The target is an antitoxin Xre/MbcA/ParS-like toxin-binding domain-containing protein from Rothia.

Target sequence: MNTEAFLHRVLKPVHEHIEALIKTGNITADESRAHDLSFTLLAAVQKHLKDYKEPESALSIIGDLYSTAATCEYLGGITRQALNDRINKHTILRLKDGAGRNGYPIFQFSNGTVDTNIQQIIQTLLDGHFSEWQTALWITSPSLMYNGASPLEYLRTSPKHFGQVLAHAENDVNDLYANS

Starting minibinder sequence: MSPEERSLILRQRLALFEIREFVAGNPDASVQTRLDRLEELWLSYSDTEEEKREARRSMRFIRRVFEEFGLDKDDFLLLVTFFFKELEKSVLS

Backbone model:
């Protein structure tokens, strides 16, 4: 998406909403209000950028993590070397925080193993050059495609949903290459 | 532009200049330290009780926004520079 198209997509809804608030008398369109509102909007932009730079805010969306030791134990007492092999093959999702500490999103685990369907989505996204954090956020973030449910929630609603979620992941991988 | 408006704009620009120099000279200063210094500078360049009152009101608003949005020292110069530039436009209109 080019810069102009992106700006239009972001700003047009905001413009229309503010215009409606003025027309209905909810906002007085004067210089003091314009100054305060524009400052507040800039602060919201800066918070949005900070949230995508701060792993802790992403963690509120992604949910709980296991440590390396807890992950090895959960998977039946596997070695750290076996865990590293799974990370390198993209069959398990590992996140690193700003201090370099490893965390393993709990959402991928079920019944002492990695859920097969979630593993395939993880592998599709990571093989498609999504970062580890982008992969976790993709799986857990609300989507209009699923009426506000996340891909994770939608996948867990029915096994019939797997094909649709996988196709969505494949399309987003292709769009990353086409639009980058 | 009246002489009073020109004087106000110049003094606001001086406050902005000095806070930018403070940040450059103190890269590790916290957001709170930067906000405190900005208020001190702005008040020092405010000549009347009305100007001091407006500077204090503006600082309360800026601090509230920083707190509500969890903004930190790395956001400070962008937000403060924007605030002063838009404030200058308000004086001229």
């Amino acid at each position: 998406m080019n810069t102009e198209a992106f700006l239009h997509r972001v700003l047009k809804p905001v413009h229309e909403h503010i215009e409606a608030l003025i027309k209905t008398g909810n906002i007085t369109a004067d210089e003091s209000r314009a100054h305060d509102l524009s400052f507040t909007l800039l602060a919201a932009v800066q918070k949005h950028l900070k949230d995508y730079k701060e792993p802790e805010s992403a963690l509120s969306i992604i949910g709980d993590l296991y440590s390396t030791a807890a992950t090895c134990e959960y998977l039946g007492g596997i070695t750290r070397q076996a865990l590293n092999d799974r990370i390198n093959k993209h069959t398990i999702l590992r996140l690193k925080d700003g201090a370099g500490r490893n965390g393993y999103p709990i959402f991928q685990f079920s019944n002492g193993t990695v859920d097969t369907n979630i593993q395939q989505i993880i592998q599709t996204l990571l093989d498609g050059h999504f970062s580890e954090w982008q992969t976790a956020l993709w799986i857990t973030s609300p989507s209009l495609m699923y009426n506000g449910a996340s891909p994770l929630e939608y996948l867990r609603t029915s096994p019939k949903h797997f094909g649709q979620v996988l196709a969505h992941a494949e399309n987003d991988v292709n769009d990353l290459y086409a639009n980058s | 532009m009246s002489p009073e408006e020109r004087s106000l704009i110049l003094r606001q620009r001086l406050a902005l200049f000095e806070i930018r120099e403070f940040v450059a000279g103190n890269p590790d200063a916290s957001v709170q330290t930067r906000l405190d210094r900005l208020e001190e500078l702005w008040l020092s360049y405010s000549d009347t009780e009305e100007e001091k009152r407006e500077a204090r009101r503006s600082m309360r608003f800026i601090r509230r926004v920083f707190e509500e949005f969890g903004l930190d020292k790395d956001d400070f110069l962008l937000l403060v520079t924007f605030f002063f530039k838009e404030l200058e436009k308000s004086v001229l209109s």

All structures and outcomes here come from computation, not from measurement.

The replacement D72W is likely, relative to the starting design, to be detrimental to binding. D72 sits in a binder loop and forms a salt bridge with target K50. Tryptophan removes the charge and adds a bulky ring, and the candidate cannot be placed reliably on the target. Loss of the ion pair is a plausible cause, and the starting sequence remains the working design.

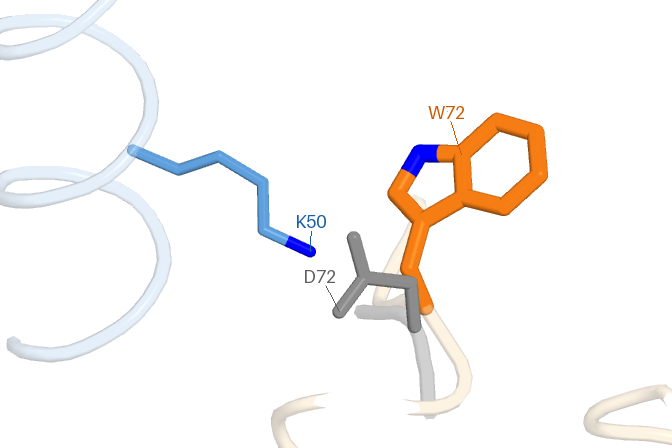
D72W beside target K50, with the old side chain in gray, the new one in orange and the target in blue. Throughout, dashed lines are the polar contacts of just the one model drawn; some don't hold up in repeat predictions, and the text doesn't count them.

The predicted effect of L71W on affinity is detrimental. In the same loop, L71 rests against target A43, whereas the tryptophan candidate has no well-defined binding mode. A leucine lying against so small a residue may have little room to grow, and L71 is retained.

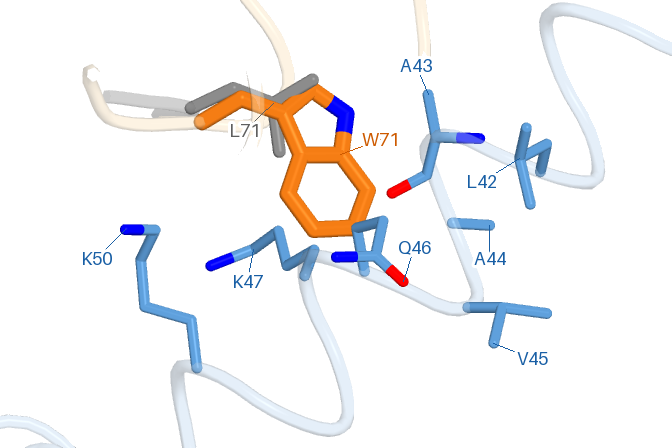
L71W laid onto the earlier design's pose, near target A43, Q46, K47 and K50.

S93R is expected to leave binding about as it is. The binder's terminal serine only grazes target E31, while arginine lies against it and forms a salt bridge. An ion pair at a chain end may barely repay its cost in lost hydration and mobility. The working design keeps S93.

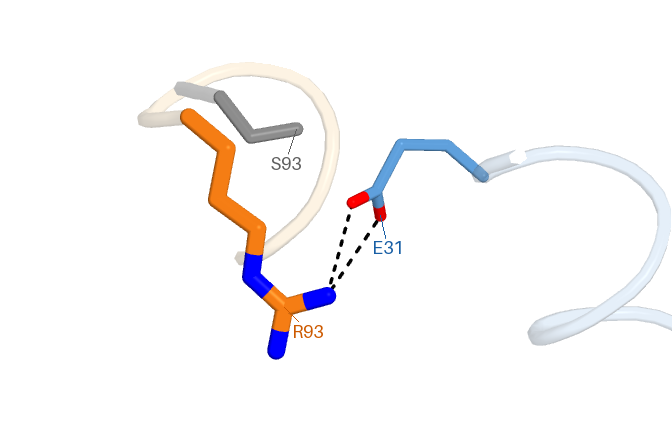
S93R next to target E31.

R20I is worth a look, because it is predicted to improve binding greatly. In binder helix 1, arginine makes no stable contact, but isoleucine settles against target I61 and L137. The binder also shifts, so that its S7 hydrogen-bonds to target N179 and its L10 meets target D172 and L176. A compact hydrocarbon probably suits this nonpolar patch better than a long, charged chain. This candidate becomes the working design.

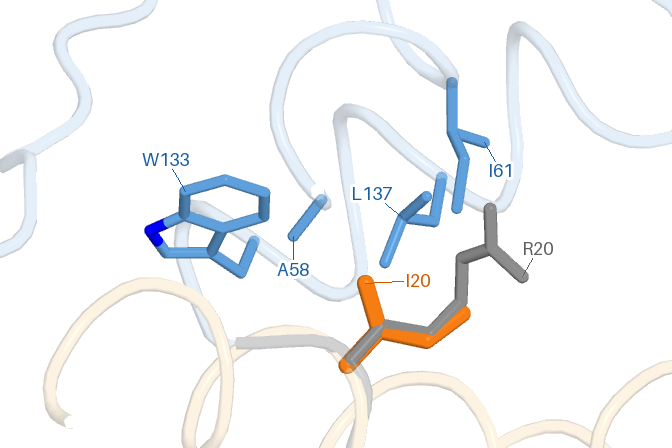
R20I with the old binder laid onto the new pose, among target A58, I61, W133 and L137.

Probably, L14E leaves the binder holding the target far less tightly. L14, in helix 1, touches target F130, Q134 and L176 and has a backbone hydrogen bond with Q134. With glutamate, no dependable arrangement emerges, perhaps because a carboxylate is costly to bury between phenylalanine and leucine. The replacement is set aside.

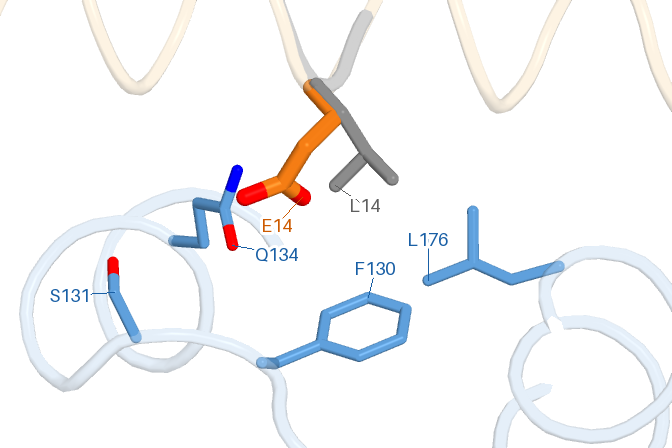
L14E laid onto the earlier design's pose, with target F130, S131, Q134 and L176.

What F83I does, in the prediction, is reduce binding sharply. F83, in binder helix 4, lies against target H35 and F39 and has a backbone hydrogen bond with H35. Isoleucine keeps only F39, suggesting that it cannot span both rings. Elsewhere, contacts such as a hydrogen bond from binder E21 to target S131 appear, but binder I20, D75 and L79 lose target I61, K53 and Q46, respectively. F83 stays.

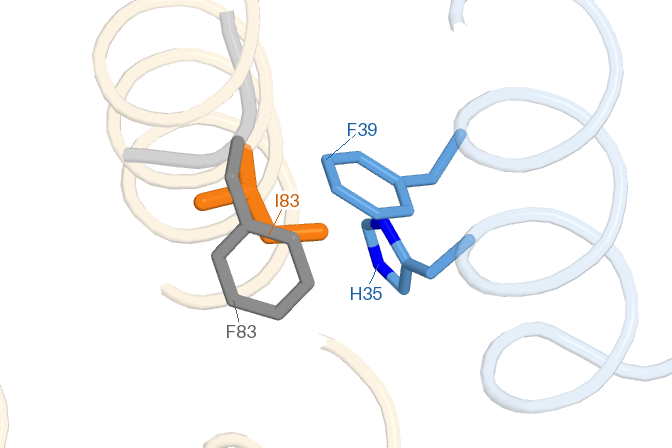
F83I facing target H35 and F39.

Compared with the working design, D47Y is likely to be detrimental to binding. The binder's loop aspartate only brushes target N179, while tyrosine leans on both N179 and S180 at the end of the target chain. The added contact does not explain the decline, and D47 is kept.

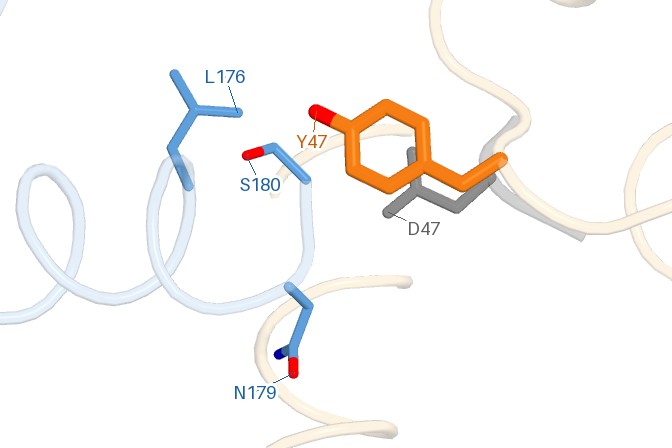
D47Y near target L176, N179 and S180.

For F83L, the computed effect on affinity is unfavorable. Like isoleucine, leucine keeps target F39 but gives up both the packing and the backbone hydrogen bond with H35. Binder S93 also parts from target E31. Since neither aliphatic residue matches phenylalanine, the reach and flat face of the ring seem to matter beyond hydrophobicity alone. F83 is retained.

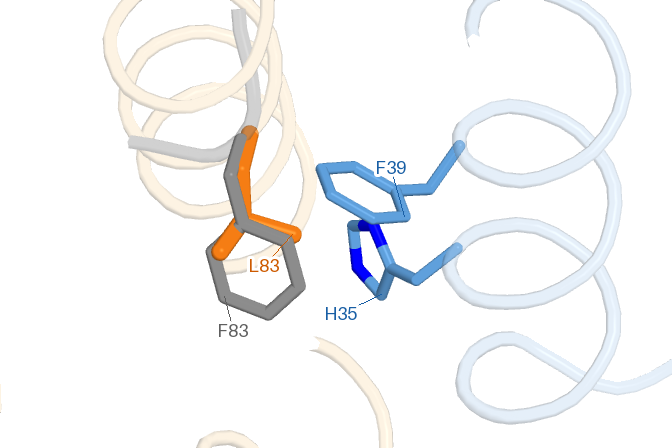
F83L with target H35 and F39.

L77K is expected to weaken binding greatly. L77, in binder helix 4, sits against target A58, and the lysine candidate finds no convincing position on the target. The alanine methyl group offers nothing to compensate a charge, which may explain the preference for leucine. The working design is unchanged.

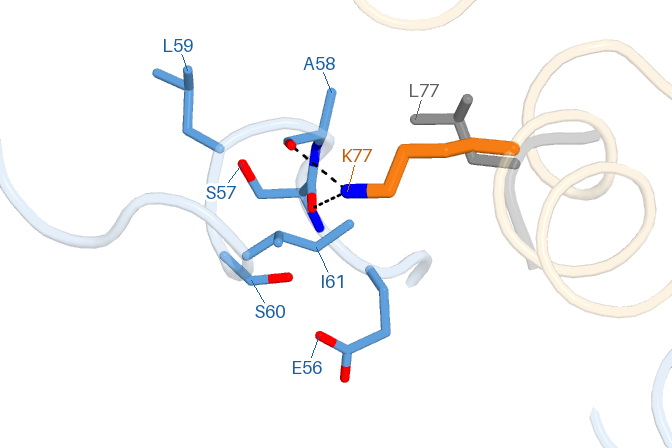
L77K beside the target segment from E56 to I61, including A58.

I20W merits attention, because it is predicted to impair binding. Tryptophan preserves the isoleucine's contacts with target I61 and L137 and extends to E56, S57 and A58. Binder L77 meanwhile trades target A58 for E56, and binder E21 gains a hydrogen bond to target S131. The large ring may crowd L77 away from a better partner. I20 stays.

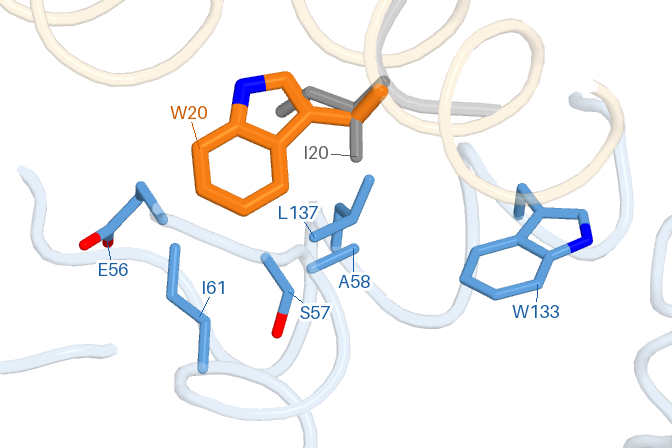
I20W among target E56, S57, A58, I61, W133 and L137.

Probably, L79V leaves the binder holding the target about as tightly. From helix 4, leucine reaches target F39, L42, A43 and Q46, while the shorter valine reaches only F39. Binder D75 now packs against target Q46, which may partly compensate, or the lost contacts may simply contribute little. The replacement is not carried forward.

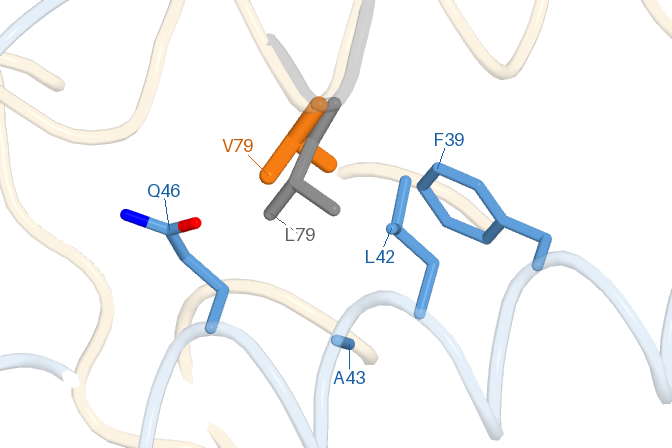
L79V opposite target F39, L42, A43 and Q46.

What L14M does, as modelled, is boost binding. Methionine keeps target F130 and L176 but loses the leucine's packing and backbone hydrogen bond with Q134, while binder E21 gains a hydrogen bond to target S131. Taken with L14E, this suggests a site that prefers a nonpolar chain and accommodates a flexible, unbranched one more easily. M14 joins I20 in the working design.

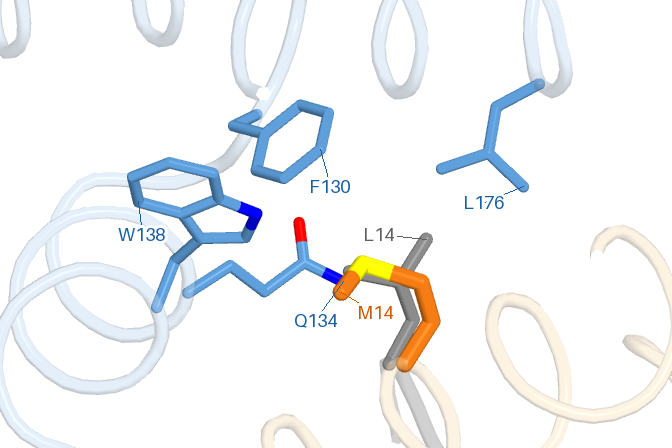
L14M surrounded by target F130, Q134, W138 and L176.

F17E is likely to be highly detrimental to binding relative to the working design. F17 projects from binder helix 1 onto target Q134, L137, W138 and S141. With glutamate, the geometry of the complex becomes uncertain. Exchanging a broad aromatic face for a charge presumably suits the target's leucine and tryptophan poorly, and F17 is kept.

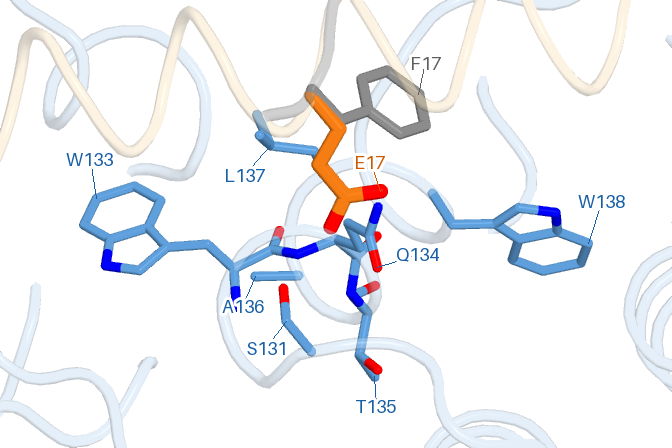
F17E laid onto the earlier design's pose, near target W133, Q134, L137 and W138.

No appreciable effect on affinity is expected from L78Y. In binder helix 4, leucine touches target Q46, whereas tyrosine reaches L42 and E56 instead, and binder L71 loses target A43. The two sets of contacts appear to be of similar value. The working design retains L78.

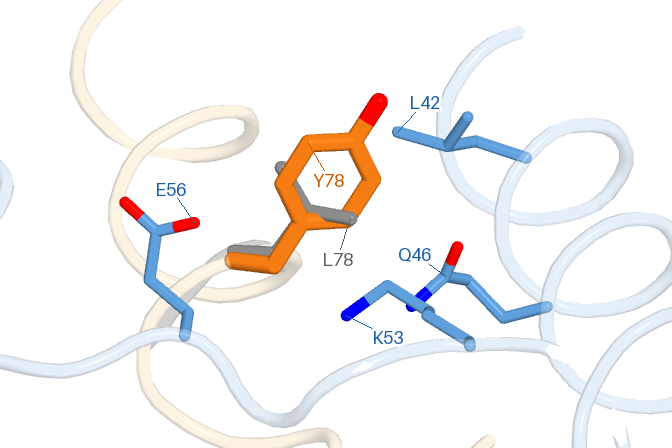
L78Y with target L42, Q46, K53 and E56.

K89S is expected to leave binding essentially unchanged. At this position in binder helix 4, lysine and serine both make only glancing contact with target L144, so neither length nor charge seems to count for much. K89 stays.

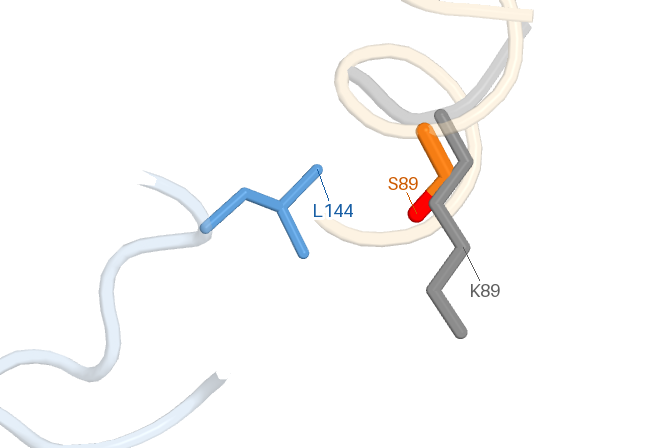
K89S near target L144.

E21Y deserves a look, because it is computed to impair binding severely. In binder helix 1, glutamate lies against target W133 and hydrogen-bonds to S131, and tyrosine keeps only W133. Binder E18 gains a hydrogen bond to target Q134, and binder K89 settles onto target L144. The lost bond may contribute, but the contacts do not fully explain so large a drop. E21 is retained.

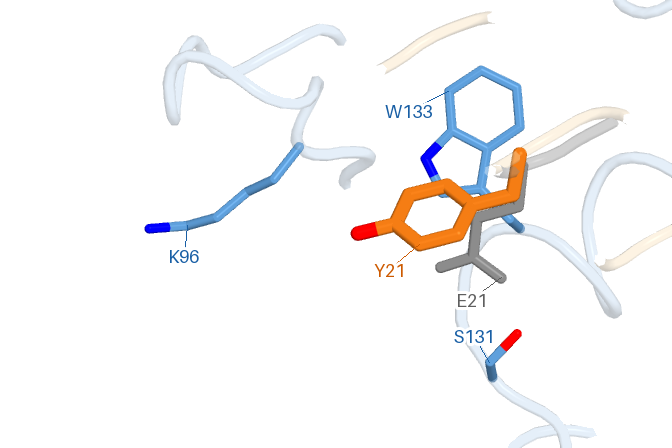
E21Y with target K96, S131 and W133.

Probably, E86K leaves the binder attached less tightly. Both side chains rest on target H35 from helix 4, but with lysine, binder L87 loses its backbone hydrogen bond with H35 and binder S93 loses target E31. Reversing the charge may unsettle this end of the helix. The working design keeps E86.

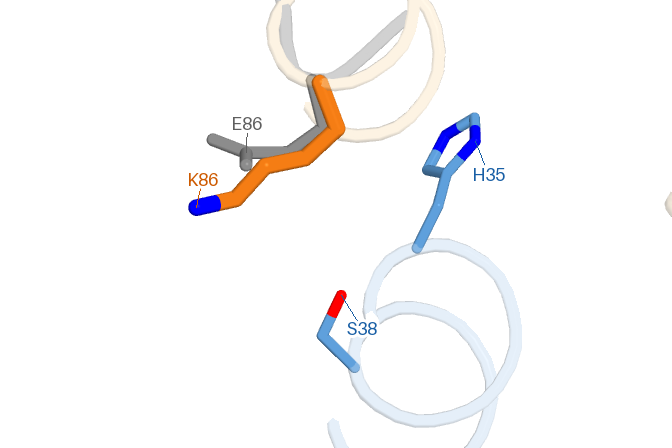
E86K beside target H35 and S38.

What E18D is predicted to do is strengthen binding. In binder helix 1, glutamate merely touches target Q134, while aspartate hydrogen-bonds to it. Shortening the chain by one methylene preserves the charge and may position the carboxylate better for the glutamine amide. The gain comes even though binder E21 loses its hydrogen bond to target S131, and D18 is carried forward.

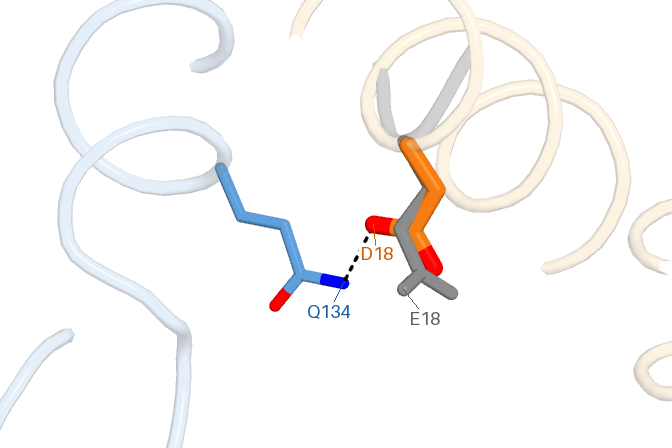
E18D facing target Q134.

The best design overall combines R20I, L14M and E18D. It is predicted to bind far better than the start, with a confidently modelled interface.

Final sequence: MSPEERSLILRQRMALFDIIEFVAGNPDASVQTRLDRLEELWLSYSDTEEEKREARRSMRFIRRVFEEFGLDKDDFLLLVTFFFKELEKSVLS

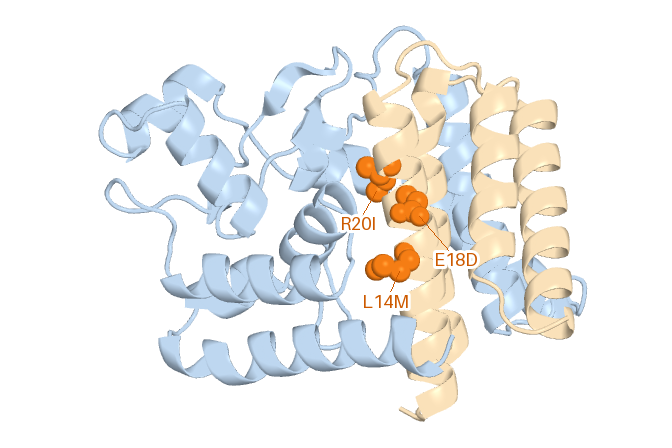
The whole final complex, with the target in pale blue, the binder in pale orange and the side chains changed by L14M, E18D and R20I as orange spheres.

For this target, the predictions favor a binder with a nonpolar face on helix 1: methionine at 14 against target F130 and L176, phenylalanine at 17 against target L137 and W138, and a compact isoleucine at 20 against target A58, I61 and L137. Acidic residues are favored alongside that face, with aspartate at 18 hydrogen-bonding to target Q134 and glutamate at 21 lying against target W133.

On helix 4 and the loop before it, the predictions favor an aromatic ring at 83 spanning target H35 and F39, leucines at 71 and 77 against target A43 and A58, aspartate at 72 paired with target K50, and glutamate at 86 beside target H35. Binder F61, I62, V65, F69 and F82 also cover the target helix around F39, although no candidate tests them. Binder positions 78, 79, 89 and 93 each tolerate the one replacement tried.

The predictions disfavor glutamate at binder position 14 or 17, lysine at 77 or 86, arginine at 20, leucine or isoleucine at 83, and the large aromatic residues tried at 20, 21, 47, 71 and 72. Matching a side chain's size and polarity to its patch of the target is a better guide to predicted affinity than adding contacts.